Engineer: The target is septation protein SpoVG from an unclassified Candidatus Omnitrophota bacterium, and the binder is a nanobody.

Target sequence: MIEVVRLFKCEGEGNIKAYADVQVAGEVIIKGLRVIAGESGLFVGMPANKSKKDGKYYDIVIFQGDSKKILEDAVLTAYKAE

Starting nanobody: EVQLVESGGGLVRAGGSLRLSCAASLRGLSIVILGMGWFRQDPGKEREFVAAIARFSGRTSYPDSVKGRFTISKDNARNAVYLQMNNLKPEDTAVYYCAVRGYNVLRGEIPIYWGQGTQVTVSS

The predicted pose of the binder on its target:
Amino acid sequence: MIEVVRLFKCEGEGNIKAYADVQVAGEVIIKGLRVIAGESGLFVGMPANKSKKDGKYYDIVIFQGDSKKILEDAVLTAYKAE
Amino acid sequence: EVQLVESGGGLVRAGGSLRLSCAASLRGLSIVILGMGWFRQDPGKEREFVAAIARFSGRTSYPDSVKGRFTISKDNARNAVYLQMNNLKPEDTAVYYCAVRGYNVLRGEIPIYWGQGTQVTVSS
């Protein structure tokens, strides 16, 4: 079970359009998901850390299988409704 | 199944006030509430939009017929919405329905869920 519990739209011209927090299984809140405008449309960026070794960002939360699509659809649906 | 419970209707004199309340029970359903609102209906007519509030931003919307007299508010923790109705007029007499716009995660649909309605009667 995935719930969007907070959504905040960003103002300005950057490609990050909103931040969202989601609750998973009624018990775990994952904060800081990002709604991002890419060239092929909107997508959801997972929380990530920047590696000291190569300067690249690596996701720290990974949803697998159908759960990632369900989360992405829920967050984008909430974003578009606001 | 989404269940909406309205309260706060009744009989009031013109110029008076009422406060309507509505709470949503999701009963373990995977529903993302997107917004809540109020509609009203006279017998034999279509439902008329009264007020809406967005789930996250709290942005509100009202038709001109109630602007300045009605105020919608929310309590997200209780999945609740409220309608403060001031300076009531006989033409505000109607059944008032709570409405929830919710994304059904499992079906991928965004239906509107309706309450049973609460009667508001404004006497001259």
């Amino acid at each position: 079970m995935i719930e969007v519990v907070r959504l905040f739209k960003c103002e300005g011209e950057g490609n990050i359009k909103a931040y969202a927090d989601v609750q998973v299984a009624g018990e775990v809140i994952i904060k800081g998901l990002r709604v991002i405008a890419g060239e092929s449309g909107l997508f959801v960026g997972m929380p990530a850390n920047k590696s000291k070794k190569d300067g690249k960002y690596y996701d720290i939360v990974i949803f697998q299988g159908d759960s990632k699509k369900i989360l992405e659809d829920a967050v984008l649906t909430a974003y578009k409704a606001e | 199944e989404v269940q909406l419970v309205e309260s706060g209707g009744g009989l009031v004199r013109a110029g008076g006030s009422l406060r309507l309340s509505c709470a949503a029970s999701l009963r373990g359903l995977s529903i993302v509430i997107l917004g809540m609102g109020w509609f009203r209906q006279d017998p034999g007519k279509e439902r008329e939009f009264v007020a809406a509030i967005a789930r996250f931003s709290g942005r509100t919307s009202y038709p001109d017929s109630v602007k300045g007299r009605f105020t919608i508010s929310k309590d997200n923790a209780r999945n609740a919405v409220y309608l403060q109705m001031n300076n009531l007029k006989p033409e505000d007499t109607a059944v008032y329905y709570c409405a929830v716009r919710g994304y059904n995660v499992l079906r991928g649909e965004i239906p509107i869920y309706w309450g049973q309605g609460t009667q508001v009667t404004v006497s001259s």

How do they sit together?

Analyst: All structures and outcomes here are computed predictions, so real binding may differ. Numbering runs sequentially along each chain, without an antibody scheme. The nanobody covers a target strand, a helix and the terminal residue E82. In CDR1, V32 rests on the strand's V4, and L34 on the helix's A78 and A81. In CDR2, F56 lies across target V4 through L7 and E82. The backbones of R55, F56 and S57 hydrogen-bond to E82, as does the S57 side chain. In CDR3, Y103 covers target D73, A74 and T77, and I110 also meets T77.

Engineer: Taking that as the parent, what does R101->L in CDR3 do?

Analyst: Predicted affinity is much lower. The binder's R101 only grazes target A81, yet with leucine no reliable pose emerges. So faint a contact doesn't explain the loss, though the arginine may support the loop's shape.

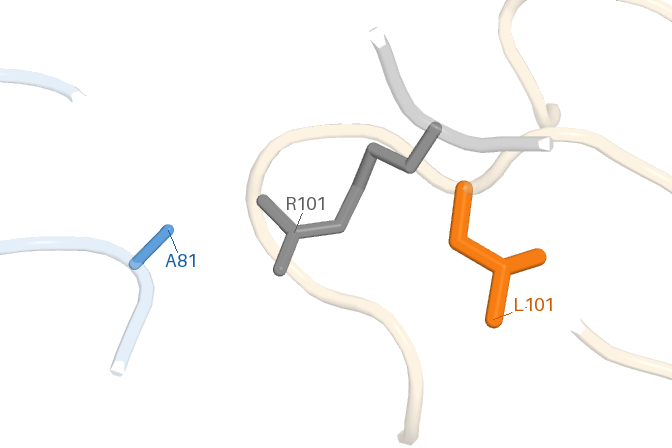
R101->L overlaid on the parent's pose near target A81, with the old side chain gray, the new one orange and target residues blue. In every panel, a dashed line is a polar contact in that particular model; only those that persist from model to model count as bonds in the text.

Engineer: What about S30->V in CDR1?

Analyst: That mutant underperforms in silico. Serine just brushes target M1, and the valine version has no dependable placement. A branched, nonpolar side chain may suit this loop position less well, but the contacts offer little evidence.

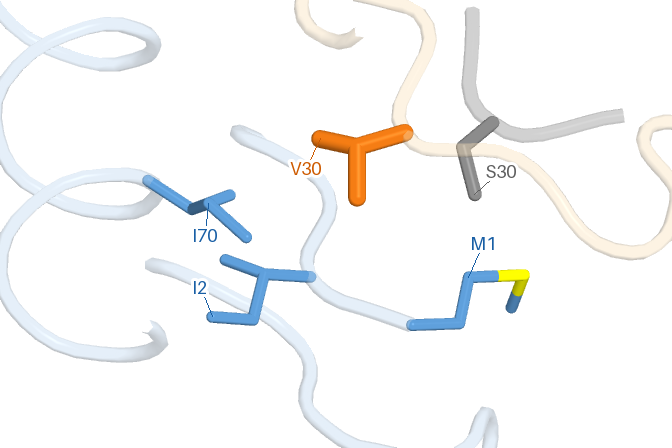
S30->V with target M1, I2 and I70.

Engineer: And A54->K in CDR2?

Analyst: Predicted affinity is higher, and this becomes the parent. Alanine hardly reaches target E82, whereas lysine lies against it and hydrogen-bonds to the backbone of A81. Its length and positive charge plausibly suit the acidic end of the target chain.

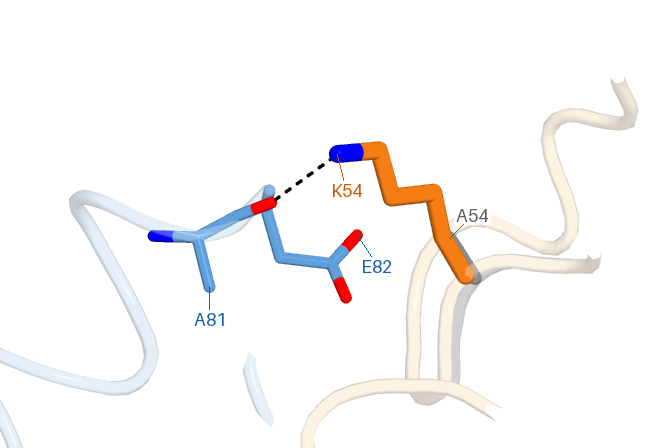
A54->K with target A81 and E82.

Engineer: How does K54->D/N104->T/V105->P fare, spanning CDR2 and CDR3?

Analyst: It underperforms badly in silico, with no credible pose. Aspartate replaces the lysine that holds target A81 and E82, bringing a negative charge near the glutamate. Proline constrains the backbone where V105 meets target I70, while N104 has no stable contact to lose. The swaps come together, so the blame can't be divided.

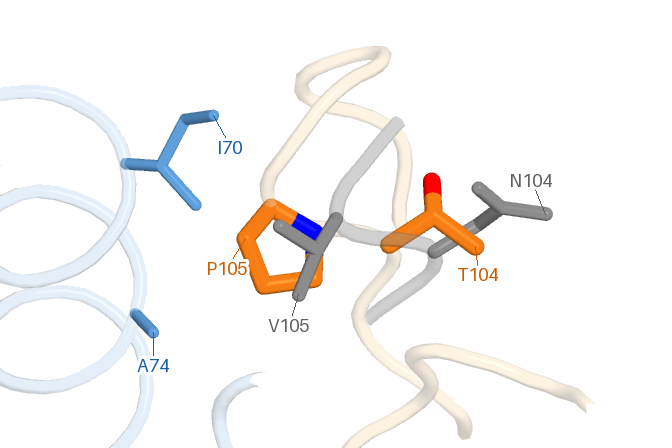
V105->P and N104->T overlaid on the parent's pose, with target I70 and A74.

Engineer: What happens with L34->D/S57->N, in CDR1 and CDR2?

Analyst: Predicted affinity is far lower, and the complex has no trustworthy arrangement. In the parent, L34 covers target T77, A78 and A81, a largely nonpolar patch where burying aspartate should be costly. Asparagine also replaces the serine hydroxyl that bonds to E82. Either could be responsible.

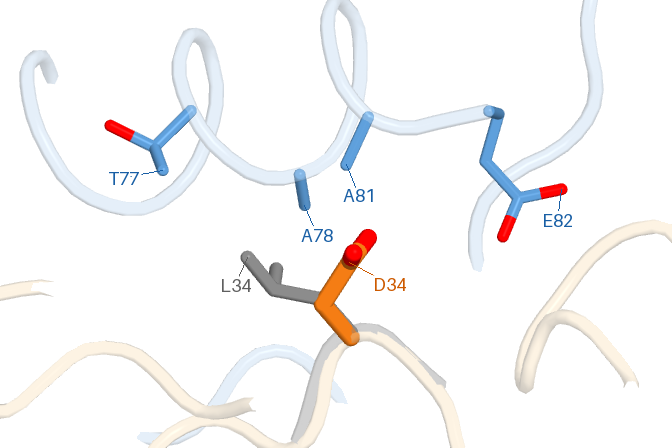
L34->D overlaid on the parent's pose, with target T77, A78, A81 and E82.

Engineer: And S30->A/R55->Y/S57->N, across the same two loops?

Analyst: This mutant heavily underperforms the parent in silico and finds no convincing pose. S30 only skims target M1 and I2, but R55 and S57 both hydrogen-bond to E82. Disturbing that part of CDR2 is a reasonable suspicion, although no swap is isolated.

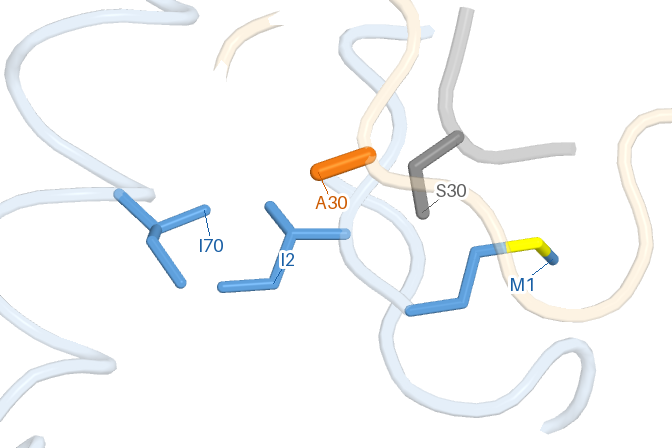
S30->A with target M1, I2 and I70.

Engineer: What comes of V32->I in CDR1 with Y103->K in CDR3?

Analyst: Predicted affinity is lower. Lysine forms a salt bridge with target D73 and a hydrogen bond to T77, but lacks tyrosine's contact with A74. Isoleucine meets A74 in place of V4, and target A78 now touches the binder's F56 while losing L34. The new polar bonds apparently don't compensate for the missing ring and shifted packing.

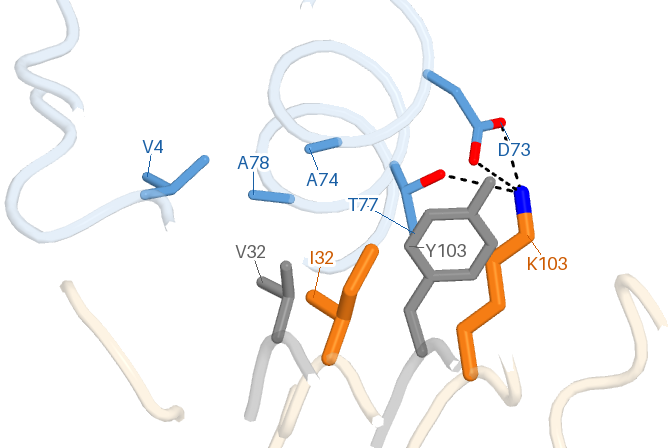
Y103->K and V32->I with target V4, D73, A74, T77 and A78.

Engineer: What does F56->E do in CDR2?

Analyst: It brings a much lower predicted affinity. Phenylalanine spreads over target V4, V5, R6, L7 and E82, and with glutamate the pose becomes uncertain. Although R6 might seem to invite an acid, the likely need is for a broad, nonpolar ring, and a negative charge beside E82 may add to the cost.

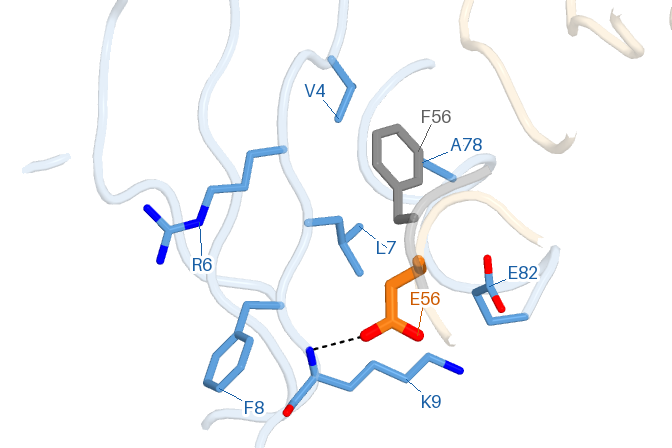
F56->E with target V4, R6, L7, F8, K9, A78 and E82.

Engineer: How about G28->L/S30->V/G35->A, all in CDR1?

Analyst: The parent outperforms it in silico. The faint contacts of G28 with target M1, and of S30 with M1 and I2, disappear, and position 35 has no lasting contact either way. Elsewhere, V32 gains target A74 and K54 bonds to the E82 backbone, without rescuing the mutant. S30->V is unfavorable alone too, so it may contribute here.

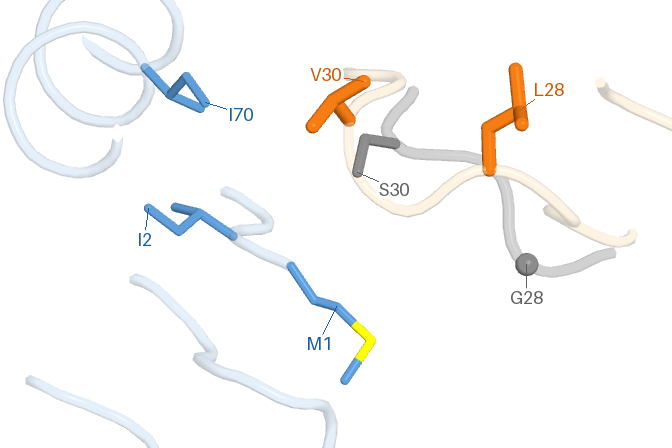
S30->V and G28->L with target M1, I2 and I70.

Engineer: And Y103->N by itself in CDR3?

Analyst: Predicted affinity comes out lower. Asparagine still meets target T77 but gives up D73 and A74. This single swap suggests that tyrosine's value lies in how much of the helix its ring covers.

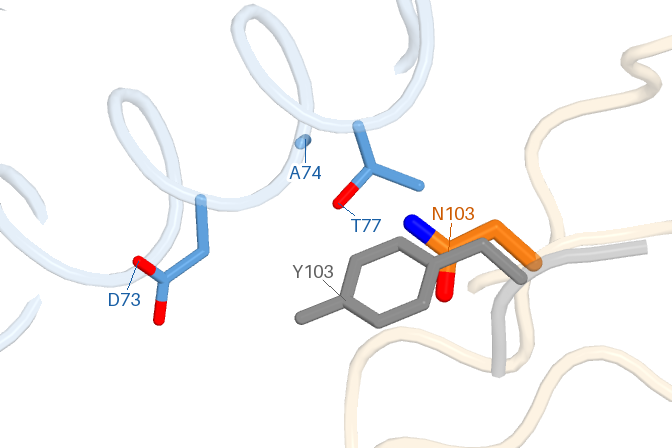
Y103->N with target D73, A74 and T77.

Engineer: What about L29->S in CDR1 with F56->Y in CDR2?

Analyst: The pair outperforms the parent in silico and is carried forward. Tyrosine keeps the ring against target V4, R6, L7 and E82, along with the backbone bond to E82. It loses V5, gains A78 and hydrogen-bonds to the V4 backbone, presumably satisfying an exposed polar group on the strand. Position 29 merely brushes M1 before and after. The contacts point toward tyrosine, but neither swap appears alone.

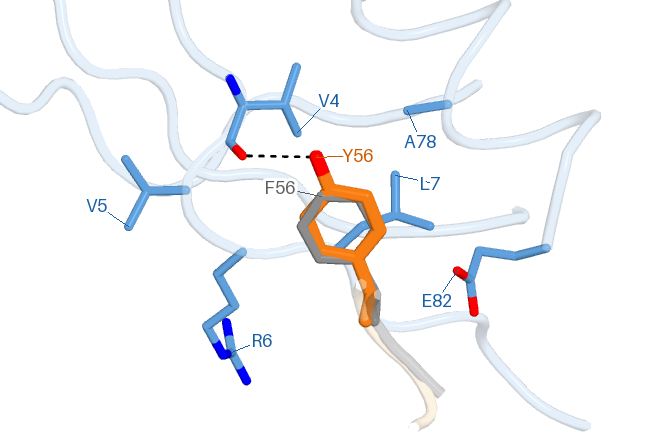
F56->Y with target V4, V5, R6, L7, A78 and E82.

Engineer: How does G28->K/V105->M/P111->S do, in CDR1 and CDR3?

Analyst: Its predicted affinity is higher, making it the new parent. Valine at 105 reaches only target I70, while the longer, flexible methionine also meets I2 and A74, linking nonpolar surfaces on the strand and helix. Positions 28 and 111 have no persistent target contact in either form. Methionine offers the visible explanation, though the others could act through loop shape.

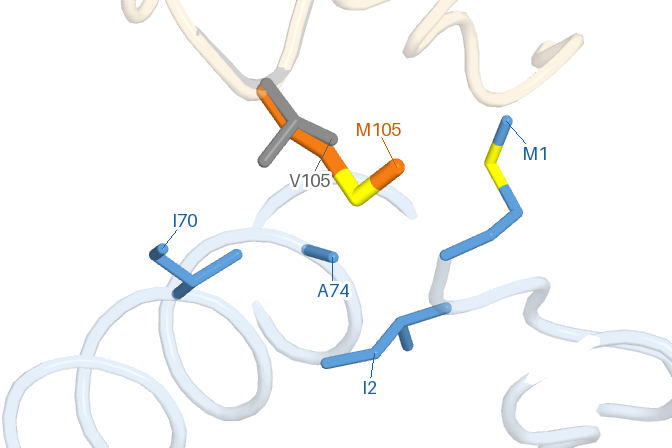
V105->M with target M1, I2, I70 and A74.

Engineer: And Y56->V/M105->W/I110->Q, in CDR2 and CDR3?

Analyst: In silico it underperforms by a wide margin, leaving no reliable pose. Valine lacks the ring and hydroxyl that Y56 presents to the target strand. Tryptophan may be too bulky for methionine's place among I2, I70 and A74, and glutamine puts a polar group where I110 meets T77. Any of these could matter.

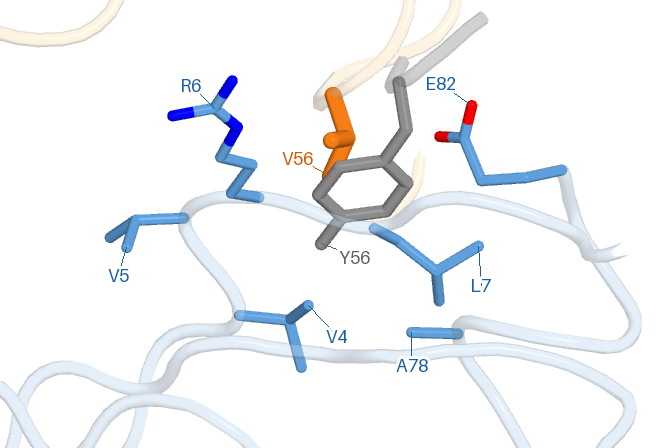
Y56->V with target V4, V5, R6, L7, A78 and E82.

Engineer: What follows from S29->I/R59->K/Y103->R, one in each CDR?

Analyst: Predicted affinity is sharply lower. Arginine rests on target T77 and hydrogen-bonds to it, but abandons D73 and A74. Positions 29 and 59 lose their light touches on M1 and E82. The wider interface shifts too: binder V32 gains A74 and T77, M105 trades I70 for D73, L34 loses A78, and K54 loses its bond to A81. Removing the ring may unsettle the helix contacts, though the other swaps could share the cost.

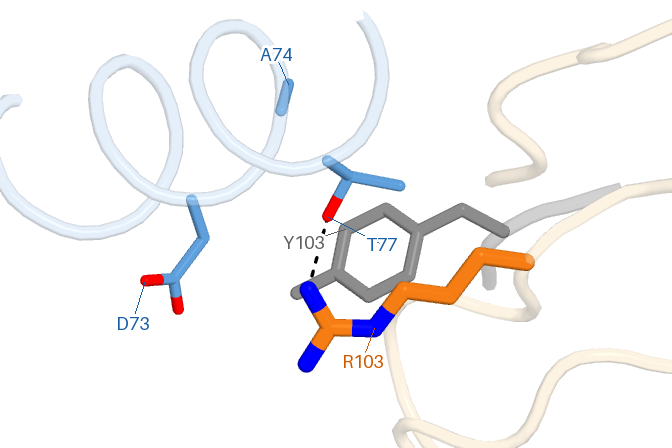
Y103->R with target D73, A74 and T77.

Engineer: What does R55->Y do alone in CDR2?

Analyst: It underperforms in silico. The backbone bond to target E82 survives, so the contacts don't explain the decline. Arginine's positive charge may be useful near the target's acidic E3 and E82.

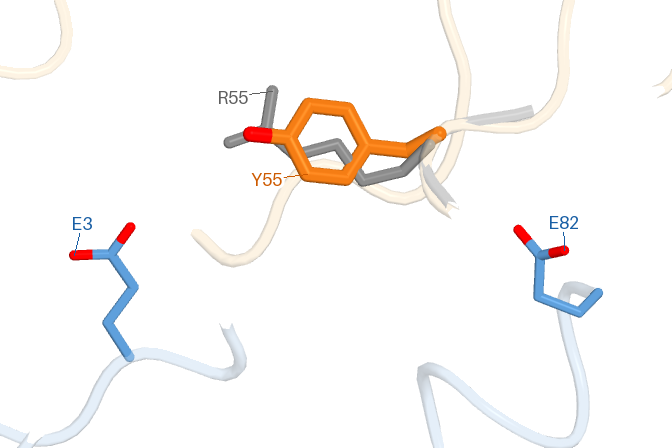
R55->Y with target E3 and E82.

Engineer: And R55->Y/R107->T/I112->V, which adds two CDR3 swaps?

Analyst: Here too, predicted affinity is lower than the parent's. Position 55 keeps its backbone bond to target E82, and neither 107 nor 112 engages the target steadily, before or after. R55->Y could account for the result by itself.

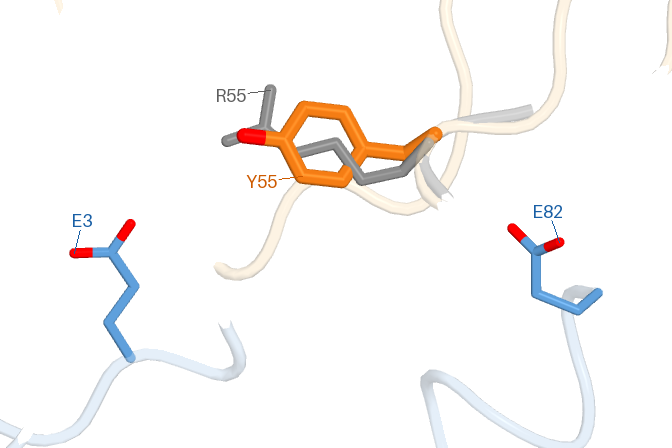
R55->Y from the combined mutant, with target E3 and E82.

Engineer: How about S30->F in CDR1 with Y56->D in CDR2?

Analyst: Predicted affinity is far lower, and no pose is dependable. Aspartate removes the ring that spans the target strand and A78, and places an acid near E82, echoing F56->E. Phenylalanine also adds bulk where S30 only grazes M1, so position 56 is a likely cause without being the only candidate.

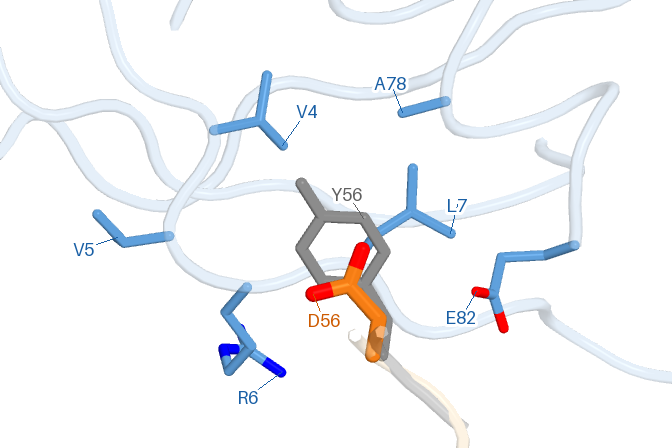
Y56->D overlaid on the parent's pose, with target V4, V5, R6, L7, A78 and E82.

Engineer: What happens with V32->T/R55->K/Y103->P, across all three CDRs?

Analyst: The mutant underperforms severely in silico, with its placement unresolved. Threonine adds polarity where V32 meets target V4, and lysine keeps the positive charge at 55, whose backbone bonds to E82 in the parent. Proline removes the ring covering D73, A74 and T77 and restricts the loop. That looks the most disruptive, but it isn't isolated.

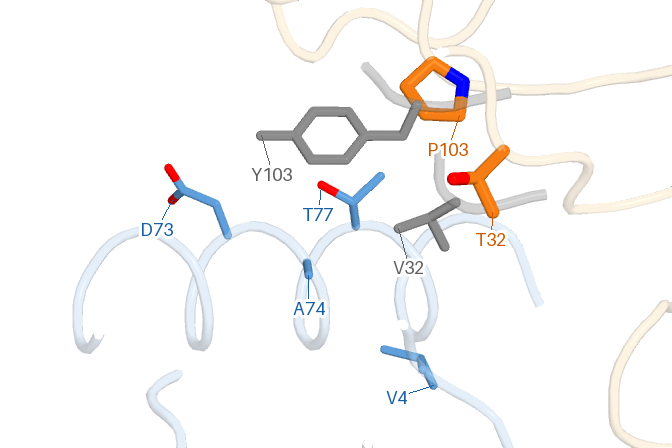
Y103->P and V32->T with target V4, D73, A74 and T77.

Engineer: And R107->T alone in CDR3?

Analyst: Predicted affinity is essentially unchanged, and the parent stays. Neither side chain makes a sustained target contact. This supports R107->T being a bystander in the earlier mutant with R55->Y.

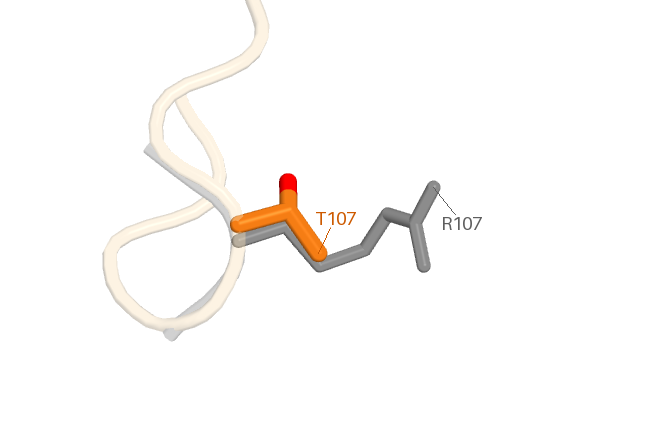
R107->T, with no target residue close enough to be drawn.

Engineer: Which design comes out best overall?

Analyst: The one carrying G28->K/L29->S/A54->K/F56->Y/V105->M/P111->S. Its predicted affinity is far higher than the starting nanobody's, although the modelled interface is only moderately confident.

Final sequence: EVQLVESGGGLVRAGGSLRLSCAASLRKSSIVILGMGWFRQDPGKEREFVAAIKRYSGRTSYPDSVKGRFTISKDNARNAVYLQMNNLKPEDTAVYYCAVRGYNMLRGEISIYWGQGTQVTVSS

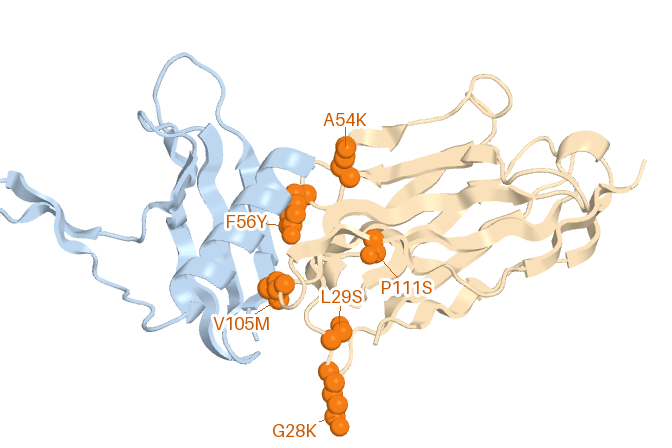
The whole final complex, with the target pale blue, the binder pale orange and side chains that differ from the start as orange spheres.

Engineer: So what does this target want from a binder?

Analyst: The predictions favor aromatic rings at binder positions 56 and 103. At 56, tyrosine covers the target strand and reaches the V4 backbone. At 103, it covers D73, A74 and T77 on the helix. Around them, the best design uses nonpolar side chains: V32 against V4, L34 against T77, A78 and A81, I110 against T77, and flexible M105 among I2, I70 and A74. Those choices rest on combined swaps, so they are less certain individually.

At the target's A81 and E82, the predictions favor lysine at 54, with arginine retained at 55 and the hydrogen bonds from positions 55 through 57 intact. S30 and R101 are also worth keeping despite their faint contacts. They disfavor acids at 56, probably also at 34 and 54, and giving up the ring at 103, even when the replacement offers a salt bridge or hydrogen bond.